A phenylalanine supplies the only aromatic ring at this site on the DUF2007 domain-containing protein from Paracoccaceae. It shares a helix with an alanine and two isoleucines, forming a nonpolar strip bordered by mostly acidic residues.

Target sequence: MKELFRTTDPLRMTRAIDLLDDQGVRAFAFDQHMSVLEGSIGILPQRLMVADRDHFIATAILRDAGLDE

Starting minibinder: SEEAEGTKRLLNEVIKQQEKRFKKLEKIGGKSAIDPSLIKEDKKLKKEAKKLVKEIDKVGEIDEKLLKEILKVLRELKRVYKKAKALVKASQ

The predicted pose of the binder on its target:
């Protein structure tokens, strides 16, 4: 899997996943791997991940929608 | 290339999805619930998407111009579906 972007903003994460799903791309929010249960309260970014083969077009879809930051 | 293969696969999936979406909308609201111009536009856009798949196959790469065309067709397919869905909902 490859990373599209990282964000601490759960709204951006949800919007990106929903947009990609609407276009037939499965995407997943991965937590940053921390060995601790200090669950992030919005200061640890999540990683938006896709299959390697989808990374190119997913990047383009996000850029086209203004969600590629 | 992996980029070309992934993009073709997505375009083919979107074409299938759009066909299923319009068939479902016609069953819910009947053919009169969807503006005939949207049905024509949907058919044209699906043909355009199929041409883009063939172009990707032929060239094996996706340059910036081709990418812009792909993104435009994806946006337009979504726009046409949303409009058709709203019309069917309003007819309920």

All structures and binding changes here are computational predictions, unconfirmed by measurement.

The binder meets that strip (Phe56, Ile57, Ala60 and Ile61) mainly through its helices 1 and 3. Each step makes substitutions in the template, meaning the best design so far.

## Step 1: Position 9

With Arg9→Lys applied, predicted binding is reduced. On helix 1, arginine lies against the target's Arg53 and forms a salt bridge with its Asp54. Lysine stays near the like charge but loses the bridge, perhaps through shorter reach. A new contact between binder Lys78 and target Asp22 apparently cannot compensate.

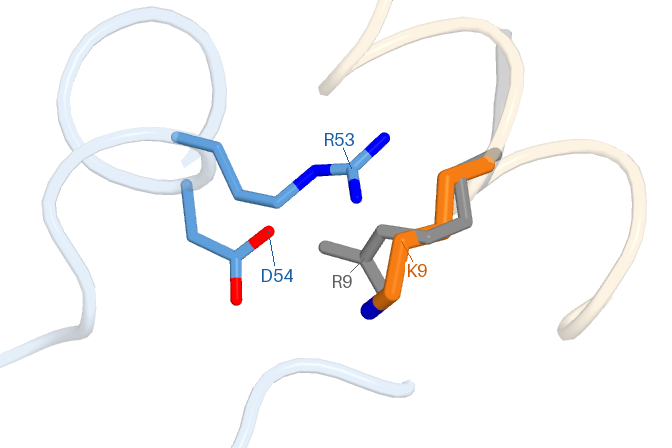
Arg9→Lys by target Arg53 and Asp54, with the old side chain gray, the new orange and target residues blue. These views use one predicted model apiece and draw its polar contacts as dashes; only those that persist from model to model count as bonds in the text.

## Step 2: Positions 10 and 74

The binder is modified through Leu10→Ile + Leu74→Lys, and its predicted affinity falls sharply. Isoleucine keeps the target's Val25 and Ile57 but loses Gly24. On helix 3, Lys74 hydrogen-bonds to target Gln23 while still touching Ile61. A charge beside that nonpolar residue may be costly, though neither substitution is tested alone.

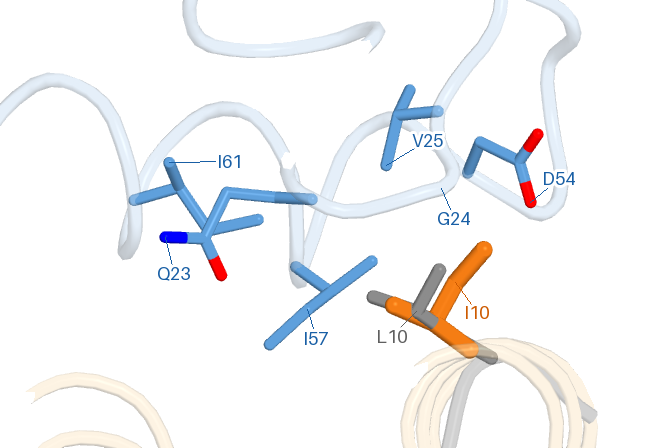
Leu10→Ile near target Gly24, Val25 and Ile57.

## Step 3: Positions 67 and 71

The pair Leu67→Lys + Leu71→Val is predicted to underperform the template by far. These helix 3 leucines together cover the target's Phe56, Ala60, Ile61 and Asp64. The variant has no reliably modelled placement; added charge, lost bulk or both could spoil the fit.

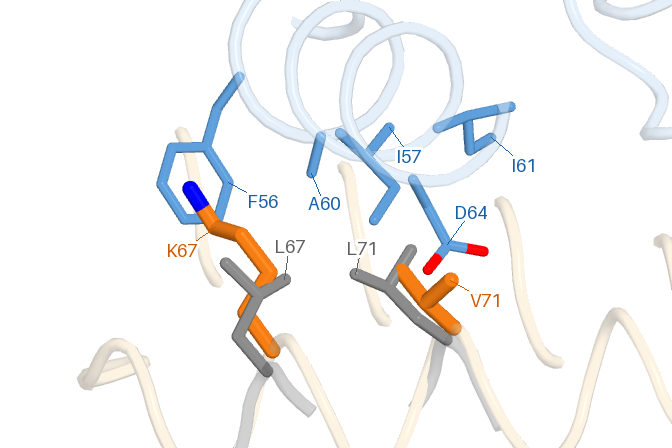
Leu67→Lys + Leu71→Val overlaid on the template's pose, by target Phe56, Ala60 and Ile61.

## Step 4: Positions 14 and 70

With Val14→Trp + Ile70→Tyr applied, expected binding is greatly reduced. Val14 on helix 1 only grazes target Gln23, as Ile70 on helix 3 does target Ile57. No dependable complex emerges, possibly because the large rings crowd the interface or the binder's own helices.

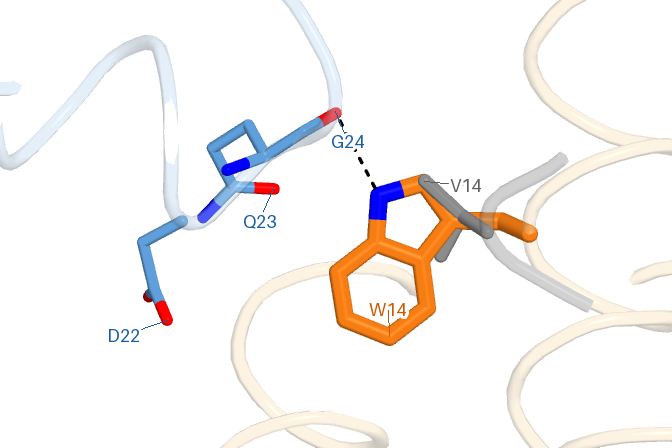
Val14→Trp near target Asp22, Gln23 and Gly24.

## Step 5: Position 67

The change is Leu67→Phe, and computed affinity drops steeply. Leucine rests on the target's Phe56 and Ala60, whereas phenylalanine leaves the binder's placement uncertain. Both are hydrophobic, so shape probably matters here too.

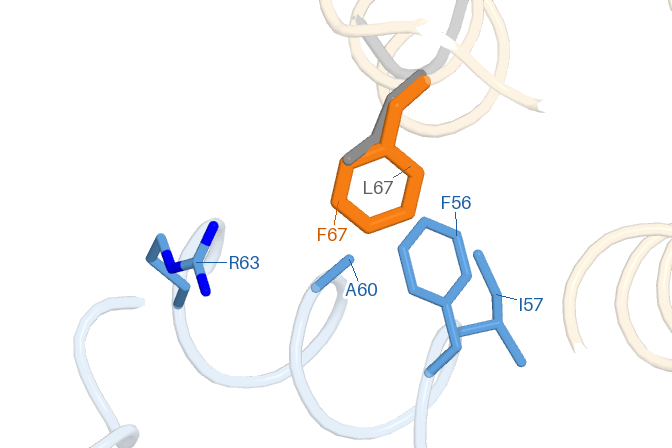
Leu67→Phe overlaid on the template's pose, by target Phe56 and Ala60.

## Step 6: Positions 10 and 67

Against the template, Leu10→Arg + Leu67→Gln is predicted to fare far worse. Leu10 touches the target's Gly24, Val25 and Ile57, and Leu67 its Phe56 and Ala60. The variant finds no convincing docking, plausibly because these polar groups are costly to bury against nonpolar surface.

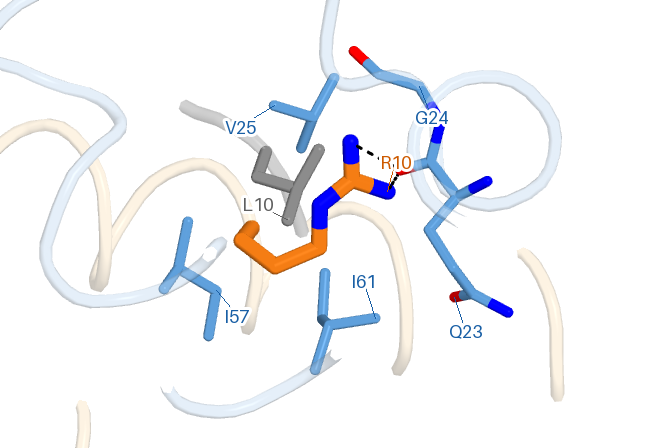
Leu10→Arg near target Gly24, Val25 and Ile57.

## Step 7: Positions 2 and 71

With Glu2→Asn + Leu71→Tyr applied, modelled binding is much weaker. The binder docks differently: Tyr71 leaves the target's Ala60, Ile61 and Asp64 for its Met1, Arg26, Ala27 and Phe28, hydrogen-bonding to the backbone of Arg26 and Ala51. On helix 1, Asn2 loses target Arg53 and only brushes Asp52. New hydrogen bonds need not mean a better interface.

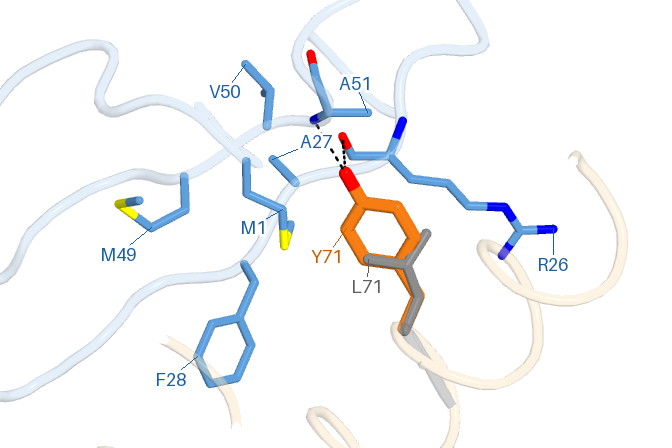
Leu71→Tyr by target Arg26, Ala27 and Phe28, with the old binder overlaid on the new pose.

## Step 8: Positions 2 and 17

The binder is altered through Glu2→Leu + Gln17→Lys, and its predicted affinity rises. Leu2 removes a negative charge near target Asp52 and lies against both Asp52 and Arg53. Further along helix 1, where glutamine hardly reaches target Asp22, Lys17 hydrogen-bonds to the backbone of Asp21 and Asp22. Binder Val14 also settles against target Gln23. Either substitution could be responsible, and both enter the template.

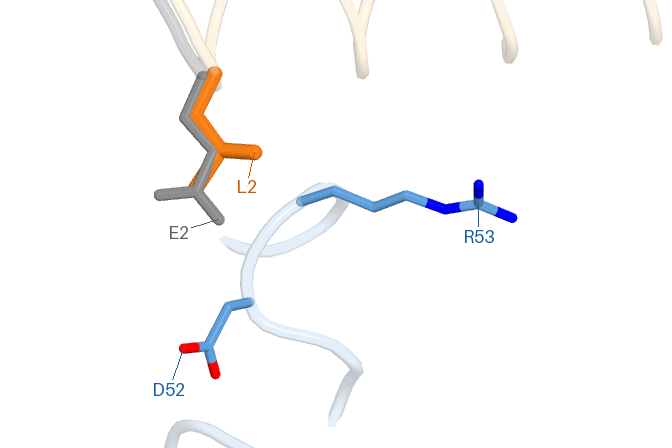
Glu2→Leu beside target Asp52 and Arg53.

## Step 9: Position 9

The substitution Arg9→Leu is predicted to underperform the template. Leucine still touches target Arg53 and removes the like charge, but cannot pair with Asp54. As with lysine, the lost salt bridge is a likely cause.

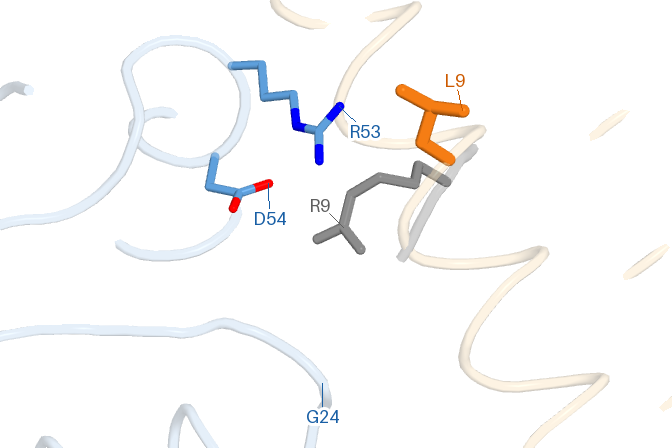
Arg9→Leu near target Gly24, Arg53 and Asp54.

## Step 10: Positions 7 and 10

With Thr7→Leu + Leu10→Ser applied, computed binding is greatly reduced. On helix 1, Leu7 keeps target Ile57 and adds Phe56, while Ser10 trades its packing for a hydrogen bond to the target's Gln23 backbone. Binder Glu13 gains target Gly24, and Lys17 swaps its bond to target Asp22 for a salt bridge with Asp21. However, binder Ile62 and Leu74 lose the target's Phe56 and Ile61, respectively, suggesting poorer seating on the strip.

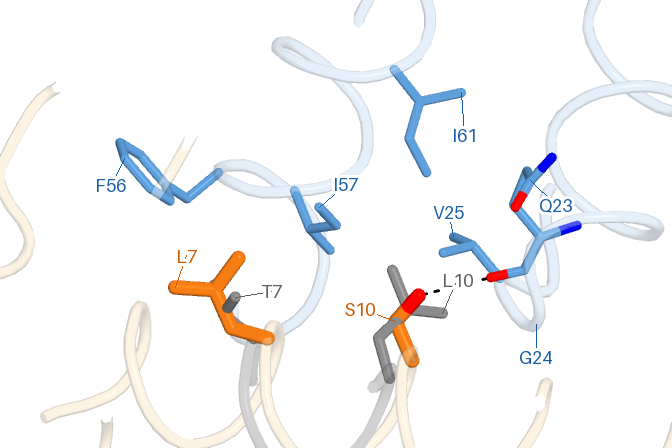
Thr7→Leu + Leu10→Ser near target Gln23, Phe56 and Ile57.

## Step 11: Positions 9 and 17

The changes are Arg9→Asp + Lys17→Asp, and expected affinity falls sharply. Position 9 loses its bridge to target Asp54, and position 17 its bonds to target Asp21 and Asp22. Binder Leu2 and Val14 also slip off target Asp52 and Gln23. The site's acidic border probably repels the new carboxylates.

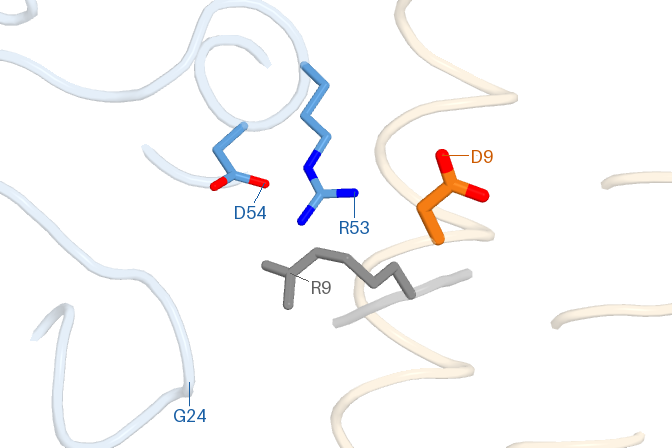
Arg9→Asp near target Arg53 and Asp54.

## Step 12: Positions 75 and 78

The pair Arg75→Leu + Lys78→His roughly matches the template in predicted binding. On helix 3, Leu75 gives up the salt bridge to target Asp64, while its backbone hydrogen-bonds to target Gln23. His78, replacing a loosely engaged lysine, lies against target Asp22 and bonds to its backbone. Helix 1 loses contacts at Thr7, Val14 and Lys17. Gains and losses may cancel, and the template is unchanged.

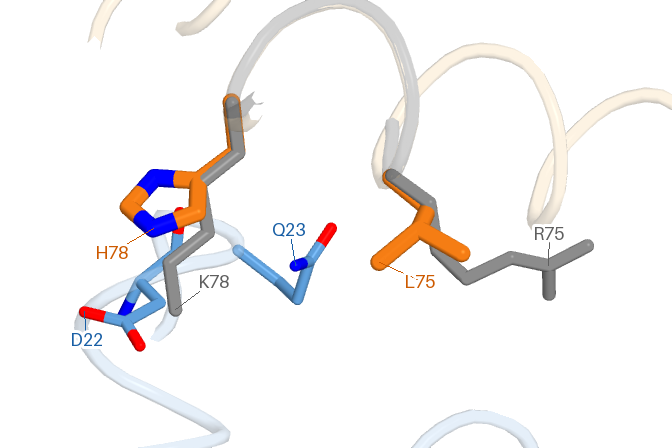
Arg75→Leu + Lys78→His by target Asp22 and Gln23, with the old binder overlaid on the new pose.

## Step 13: Positions 20 and 78

With Lys20→Arg + Lys78→Ser applied, predicted binding is enhanced. Ser78 hydrogen-bonds to target Asp22, a natural pairing of hydroxyl and carboxylate, although binder Lys17 loses its bond to that residue and Val14 leaves target Gln23. Position 20 on helix 1 makes no lasting target contact before or after, but an indirect contribution remains possible. Both substitutions are carried forward.

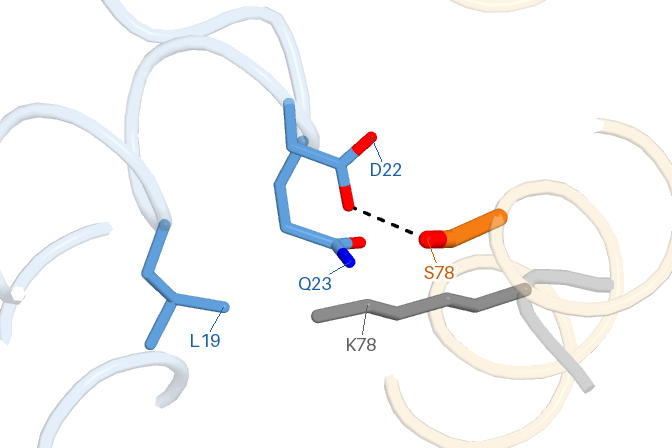
Lys78→Ser near target Leu19, Asp22 and Gln23.

## Step 14: Position 10

The binder is modified through Leu10→Ala, and its computed affinity rises. Alanine keeps target Ile57 but gives up Gly24 and Val25. Binder Glu13 now meets target Gly24, and Val14 and Leu74 meet target Gln23, while Lys17 loses its bond to the target's Asp21 backbone. A small nonpolar side chain may let its neighbours settle closer. Ala10 joins the template.

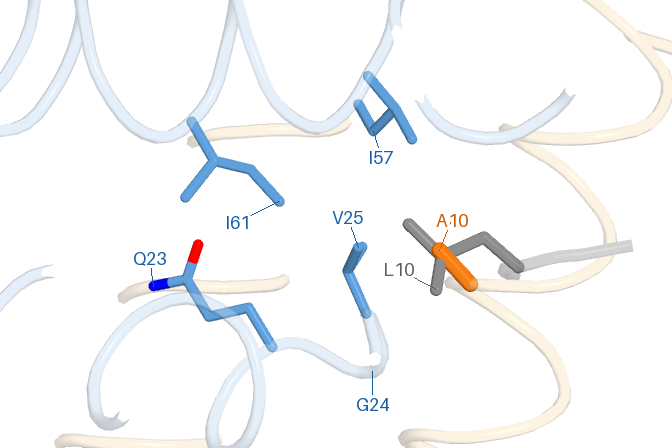
Leu10→Ala near target Gln23, Gly24, Val25 and Ile57.

## Step 15: Position 71

The substitution Leu71→Tyr is predicted to trail the template by far. Leucine fits against the target's Ala60, Ile61 and Asp64, but tyrosine yields no trustworthy arrangement. Together with the altered docking in step 7, this suggests that the ring does not fit here.

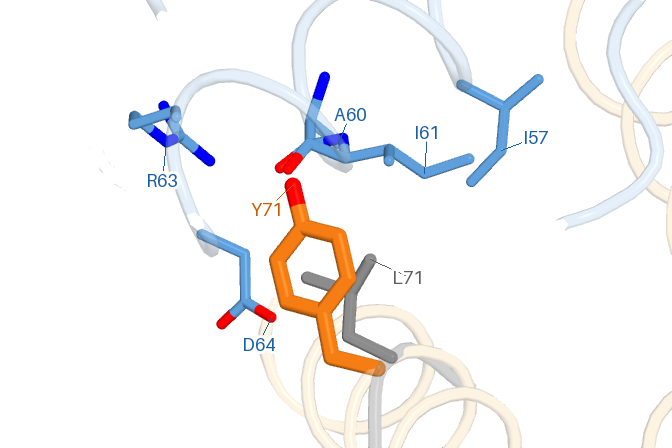
Leu71→Tyr overlaid on the template's pose, by target Ala60, Ile61 and Asp64.

## Step 16: Position 75

With Arg75→Lys applied, predicted binding is roughly maintained. Lysine preserves both the packing and the salt bridge with target Asp64, so either cation seems to serve. The template keeps arginine.

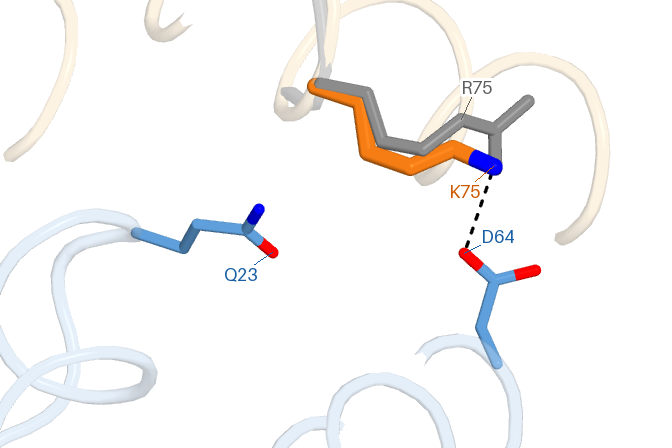
Arg75→Lys near target Gln23 and Asp64.

## Step 17: Positions 3 and 71

The changes are Glu3→Lys + Leu71→Asp, and modelled affinity drops steeply. In the template, Glu3 on helix 1 leans on target Phe56; the variant cannot be placed reliably. Asp71 would bring a charge to the target's nonpolar Ala60 and Ile61, beside its acidic Asp64. That is a plausible cause, though Lys3 may contribute.

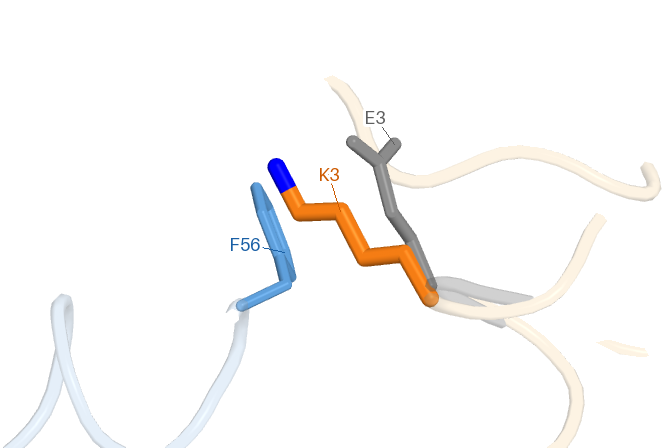
Glu3→Lys overlaid on the template's pose, by target Phe56.

## What the target wants

The best design comes from step 14 and carries Glu2→Leu + Leu10→Ala + Gln17→Lys + Lys20→Arg + Lys78→Ser. It is predicted to bind far better than the start, with a confidently modelled interface.

Final sequence: SLEAEGTKRALNEVIKKQERRFKKLEKIGGKSAIDPSLIKEDKKLKKEAKKLVKEIDKVGEIDEKLLKEILKVLRELSRVYKKAKALVKASQ

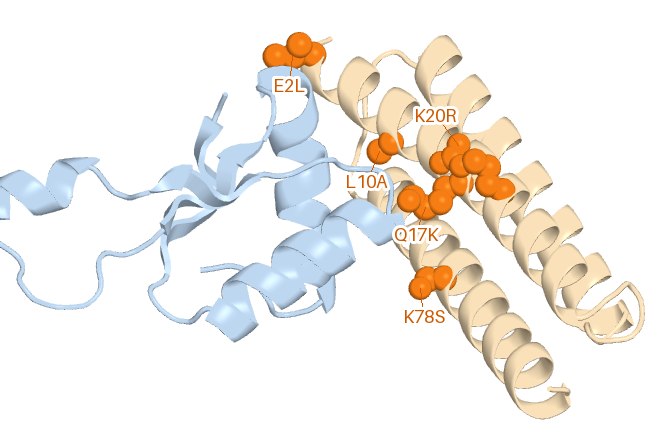
The final complex, with the target pale blue, the binder pale orange and side chains that differ from the start as orange spheres.

The predictions favor leucines at binder positions 67, 71 and 74, covering the target's Phe56, Ala60 and Ile61. Single substitutions argue against aromatic rings at 67 and 71; the case against polar or charged residues at these three positions rests on paired changes. At position 10, facing target Ile57, alanine is preferred to leucine.

Along the acidic border, they favor cations and hydrogen-bond donors: binder Lys17 pairs with target Asp21, and binder Arg21 and Ser78 with target Asp22. Position 75 takes arginine or lysine opposite target Asp64. Arginine is the best residue tried at position 9, although its bridge to target Asp54 is absent from the final model, leaving that explanation incomplete. Designs with acidic residues at positions 2, 9 or 17 fare worse, again in paired changes, so the predictions favor avoiding negative charge beside the target's aspartates.